User: The target is a winged helix-turn-helix transcriptional regulator from Eubacteriales.

Target sequence: MTQKNDFYDENAELLKALSNPTRLKIICLLSENKCNVVSIETSLGIKQSNISRQLFVLKSAGIVKGEREGNEIFYEIINEKVIRLVNCLEN

Starting nanobody, numbered sequentially: QVQLQESGGGLVQAGGSLRLSCAASGNTISDLLVGWYRQAPGKEREFVAGIGPTITEYADSVKGRFTISRDNAKNTVYLQMNSLKPEDTAVYYCAADDQEIGRLYWGQGTQVTVSS

Expert: All structures and binding effects here are computed predictions, not experimental measurements.

User: The binder's Leu33, in CDR1, rests against target Phe56, Val57 and Ser60. Would you expect L33V to help it engage?

Expert: No, it should hinder engagement, and no reliable pose emerges. Shorter, branched valine may fit this helical surface poorly.

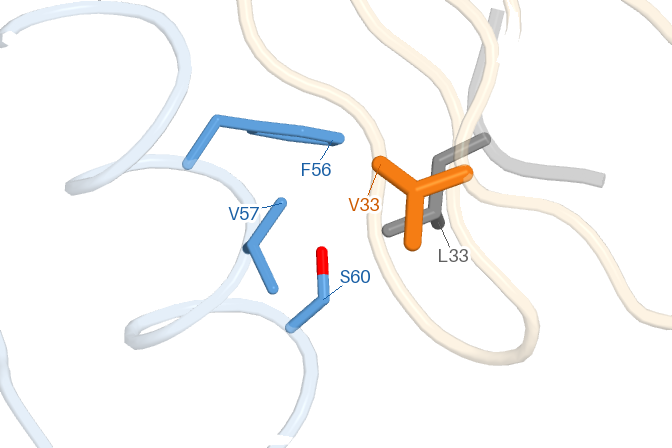
L33V, with the old side chain gray, the new one orange, and target Phe56, Val57 and Ser60 blue. Dashes in these pictures mark polar contacts in a single prediction; some don't hold up in repeat predictions, and the text doesn't count them.

User: Binder Leu104, in CDR3, lies against target Arg53. Does L104E leave affinity intact?

Expert: Yes, predicted affinity is intact. Glutamate keeps the packing and adds a salt bridge to Arg53, but without a clear gain the swap is not kept.

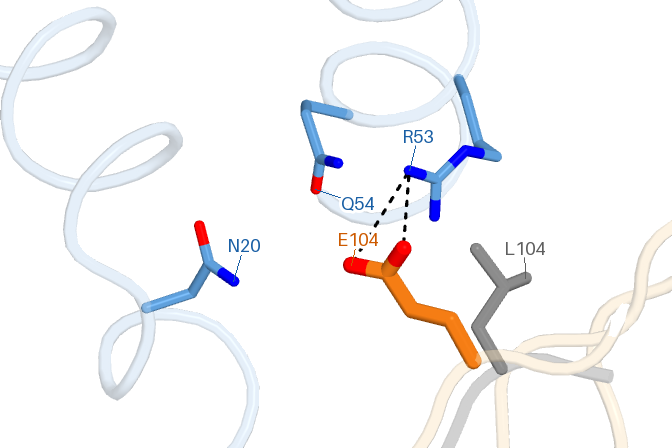
L104E with target Asn20, Arg53 and Gln54.

User: Binder Thr54, in CDR2, has no stable target contact. What is the expected outcome of T54R?

Expert: Probably unchanged binding. Arginine finds no lasting partner either, so threonine stays.

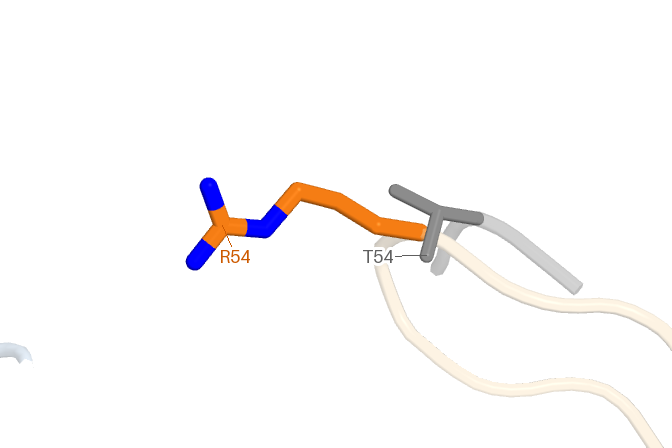
T54R, with no target residue near enough to draw.

User: Binder Gly52, in CDR2, grazes target Phe56. Does G52V bind less well than the best design so far?

Expert: Yes, less well by prediction, with no dependable pose. A branched side chain may crowd the space beside Phe56.

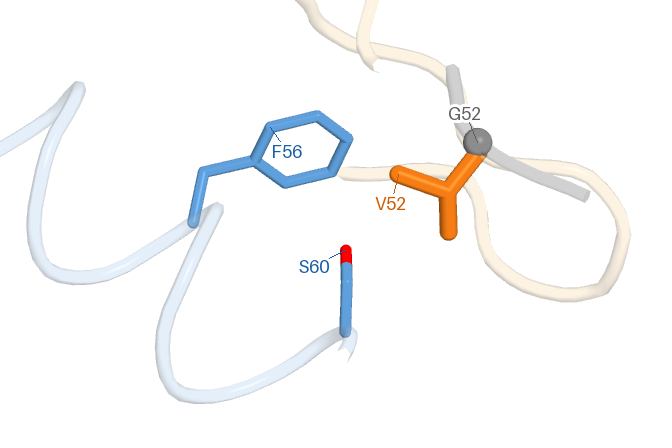
G52V laid onto the earlier pose, with target Phe56 and Ser60.

User: Binder Asp97, in CDR3, forms a salt bridge with target Arg53. How would binding shift with D97S?

Expert: It would likely weaken, and the pose becomes uncertain. Neutral serine cannot replace the charge pair, which may be an anchor.

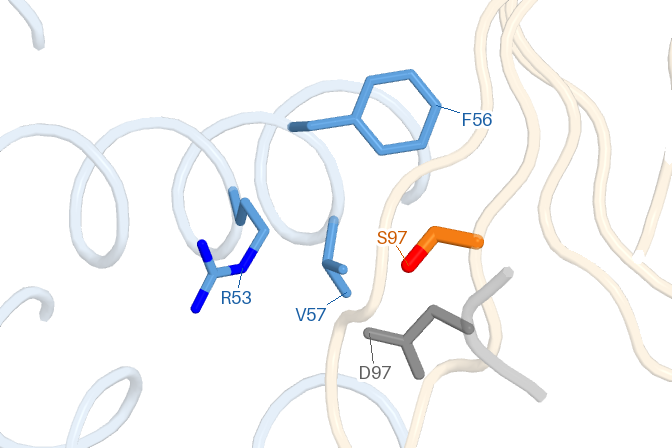
D97S with target Arg53, Phe56 and Val57.

User: Binder Glu57, in CDR2, packs against target Phe56 and Lys59 and pairs with the lysine's charge. Would you expect E57R to help?

Expert: No, it should hinder engagement. No convincing pose remains, plausibly because the salt bridge is lost and a positive charge now faces Lys59.

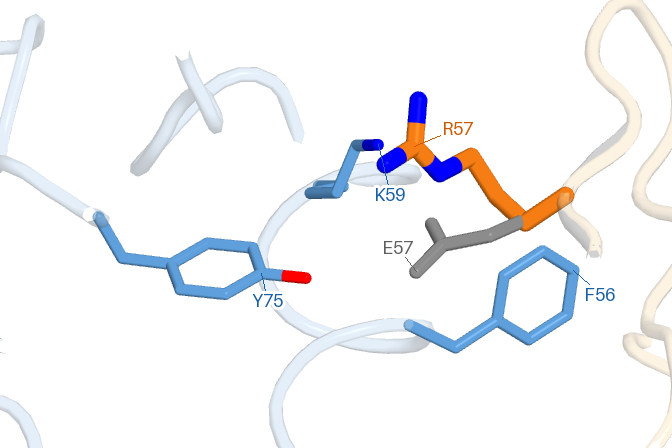
E57R laid onto the earlier pose, with target Phe56, Lys59 and Tyr75.

User: Back at binder Gly52, which brushes target Phe56, does G52Y leave affinity intact?

Expert: No, predicted affinity drops, and the binder has no clear placement. The tyrosine ring is probably too bulky here.

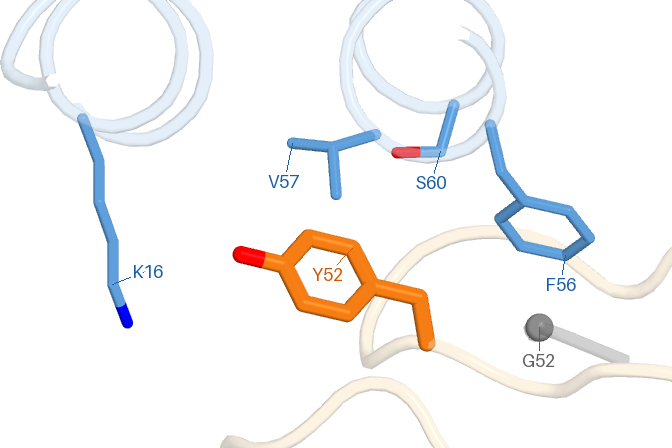
G52Y with target Lys16, Phe56, Val57 and Ser60.

User: Binder Gln99, in CDR3, hydrogen-bonds to target Arg23 and touches Val57. What is the expected outcome of Q99V?

Expert: Probably improved binding. Valine gives up the hydrogen bond but packs against target Lys16 and Val57, suggesting that a compact nonpolar group suits this spot. This becomes the best design so far.

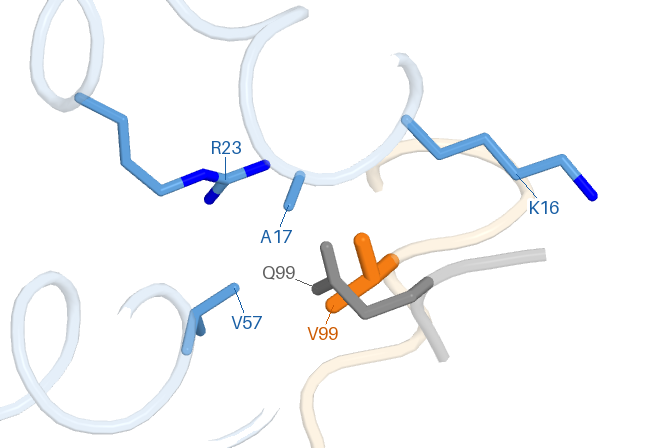
Q99V with target Lys16, Ala17, Arg23 and Val57.

User: With Val99 in place, binder Leu104 still leans on target Arg53. Does L104E bind less well than the best design so far?

Expert: No, it is predicted to bind better, and it is kept. Glu104 again packs and forms a salt bridge with Arg53. Binder Glu44 now pairs with target Lys47, Trp106 meets Arg53, and Asp97 replaces Val99 against target Val57. Since the same swap was neutral earlier, its benefit may depend on Val99.

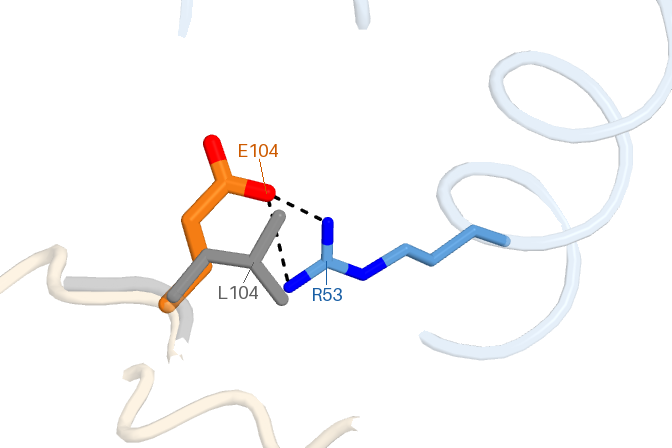
L104E with target Arg53.

User: Binder Glu100, in CDR3, packs and forms a salt bridge with target Lys16, but sits near the like-charged Glu13. How would binding shift with E100Y?

Expert: It would likely weaken sharply, leaving no trustworthy pose. Pairing with Lys16 seems to matter more than relieving repulsion from Glu13, though tyrosine's bulk could also hurt.

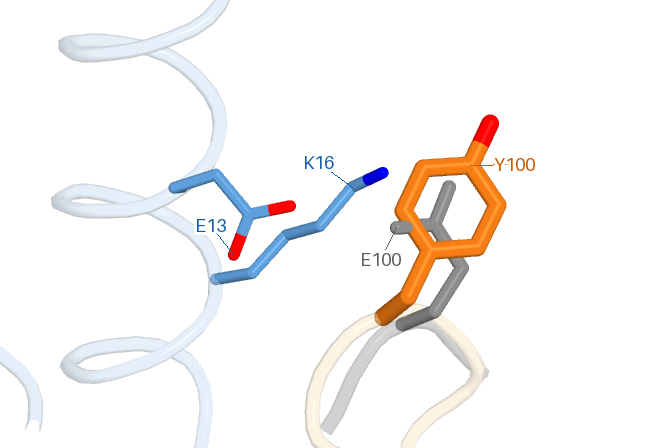
E100Y with target Glu13 and Lys16.

User: Binder Gly52 still only skims target Phe56. Would you expect G52N to help?

Expert: No, it should hinder engagement badly. Asparagine hydrogen-bonds to target Ser60, while binder Glu44 loses its bridge to Lys47. These contacts hardly explain so large a drop, but asparagine may be too big for the site.

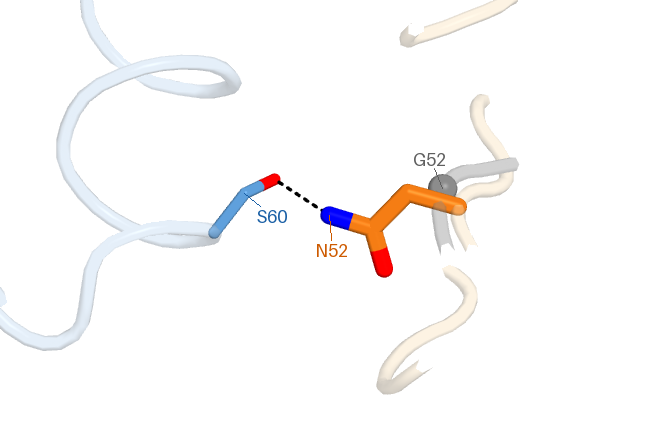
G52N with target Ser60.

User: Binder Leu33 contacts target Phe56, Val57 and Ser60. Does L33D leave affinity intact?

Expert: Yes, predicted affinity holds. Aspartate still packs against Phe56 and Val57 and hydrogen-bonds to Ser60, while binder Trp106 loses touch with Arg53. Unlike valine, aspartate branches at the same point as leucine, so shape may matter more than greasiness. Leucine stays.

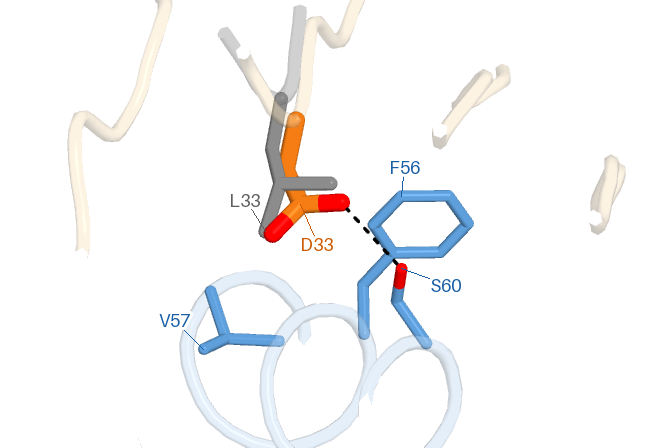
L33D with target Phe56, Val57 and Ser60.

User: Binder Glu57 lies against target Phe56 and bridges to Lys59. What is the expected outcome of E57F?

Expert: Probably much diminished binding, with no settled pose. Both phenylalanine and arginine remove the negative charge, so pairing with Lys59 looks important.

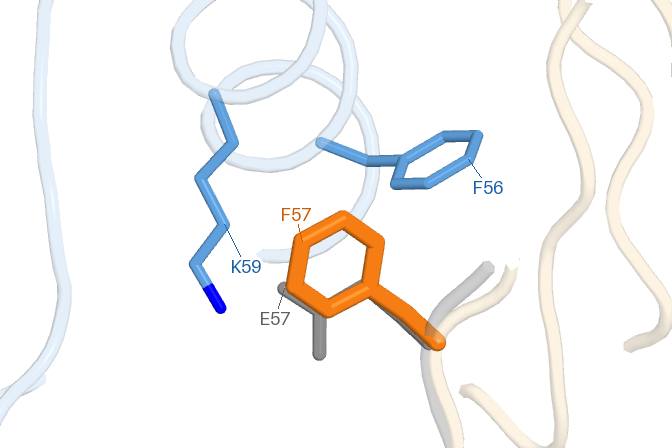
E57F laid onto the earlier pose, with target Phe56 and Lys59.

User: Binder Gly52 has only its faint contact with target Phe56. Does G52S bind less well than the best design so far?

Expert: No, it should bind better, and it is carried forward. Serine packs against Phe56 and hydrogen-bonds to target Ser60. Binder Thr54 also bonds to Ser60 and its backbone, although Leu33 loses contact with Ser60 and Trp106 with Arg53. Serine seems small enough to fit where valine, tyrosine and asparagine do not.

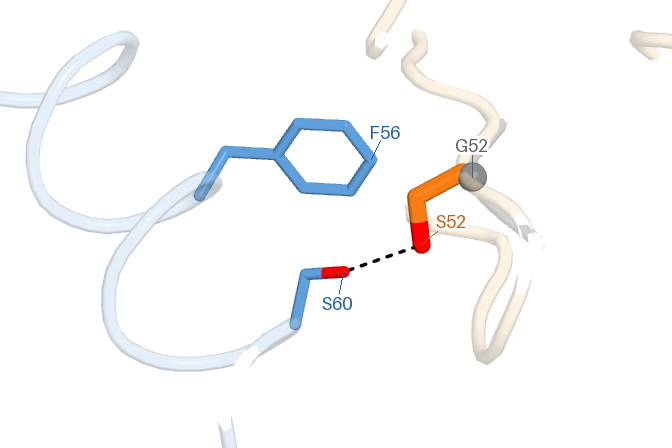
G52S with target Phe56 and Ser60.

User: Binder Thr54 now hydrogen-bonds to the side chain and backbone of target Ser60. How would binding shift with T54R?

Expert: It would probably not shift. Arginine keeps the backbone bond and forms a salt bridge with target Glu13, which binder Glu100 no longer approaches. Losing the bond to Ser60's side chain may offset those gains. The swap is not kept.

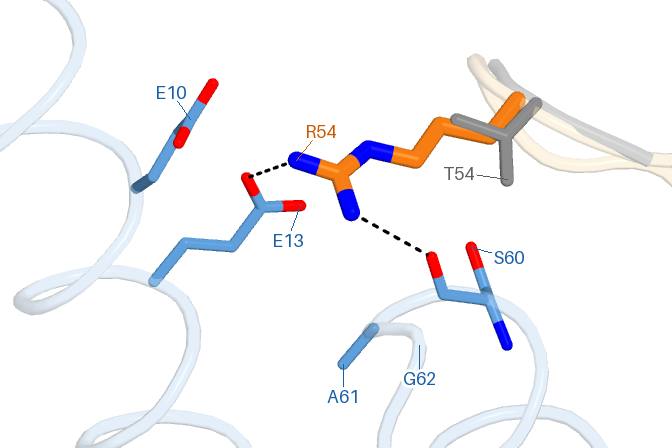
T54R with target Glu10, Glu13, Ser60, Ala61 and Gly62.

User: Binder Gly50, in CDR2, lightly brushes target Phe56. Would you expect G50S to help?

Expert: No, it should hinder engagement severely, and no credible pose is found. Even serine may take up room that Phe56 needs.

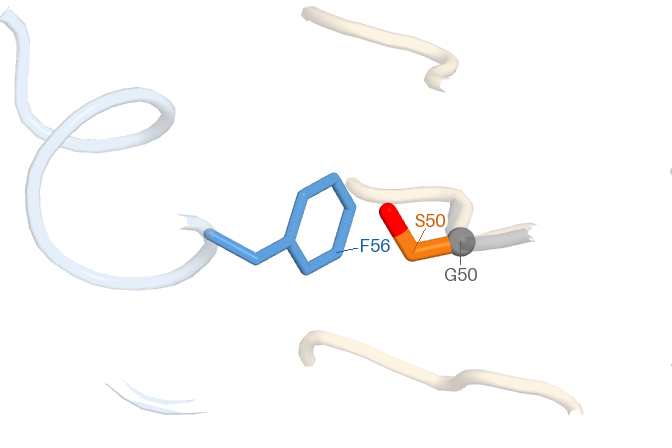
G50S laid onto the earlier pose, with target Phe56.

User: Binder Thr54 bonds to target Ser60, while binder Arg103, in CDR3, has no lasting target contact. Do T54R and R103A together leave affinity intact?

Expert: Predicted affinity actually increases, and both are kept. Arg54 bonds to Ser60's backbone, and Ala103 makes no stable contact. The backbones of binder Ala96 and Tyr105 now hydrogen-bond to target Arg53, while Glu104 trades its salt bridge for a hydrogen bond to target Gln54. T54R alone was neutral, so removing Arg103 may help CDR3 settle around Arg53, but without R103A alone its effect cannot be separated from the combination's.

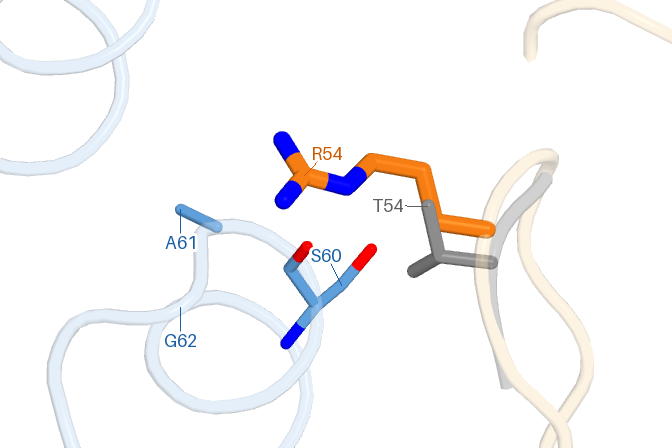
T54R with target Ser60, Ala61 and Gly62.

User: Which design is best overall?

Expert: The one carrying G52S, T54R, Q99V, R103A and L104E. It is predicted to bind far better than the starting nanobody, with moderate confidence in the interface.

Final sequence: QVQLQESGGGLVQAGGSLRLSCAASGNTISDLLVGWYRQAPGKEREFVAGISPRITEYADSVKGRFTISRDNAKNTVYLQMNSLKPEDTAVYYCAADDVEIGAEYWGQGTQVTVSS

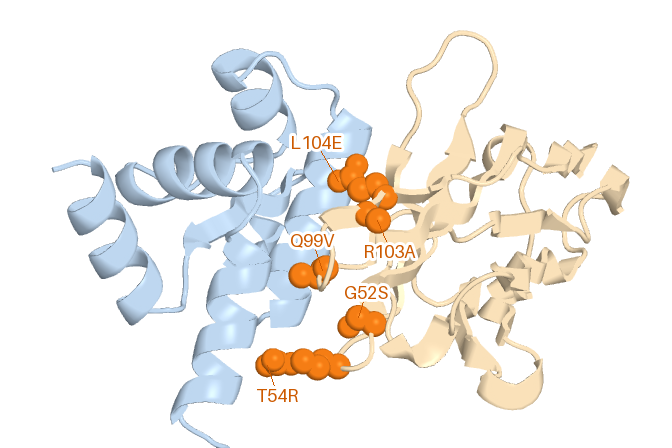
The final complex, with the target pale blue, the binder pale orange and the changed side chains as orange spheres.

User: What does this target want from a binder?

Expert: The predictions favor acidic side chains facing its positive charges: binder Asp97 at target Arg53, Glu57 at Lys59 and Glu100 at Lys16. Binder Asp60 also pairs with target Arg68, though that position is untested. Arg53 is a hub, surrounded by binder Tyr37, Glu104, Trp106 and the CDR3 backbone.

Around target Phe56, Val57 and Ser60, they favor a close fit: leucine or aspartate at binder position 33, glycine at 50 and a small hydrogen-bonding serine at 52, with Ile55 packing alongside. Compact, nonpolar Val99 suits target Lys16. Binder position 54 accepts threonine or arginine, with arginine favored in combination with Ala103.

They argue against removing the acids at binder positions 57, 97 and 100, placing valine at 33, adding a side chain at 50, or going larger than serine at 52.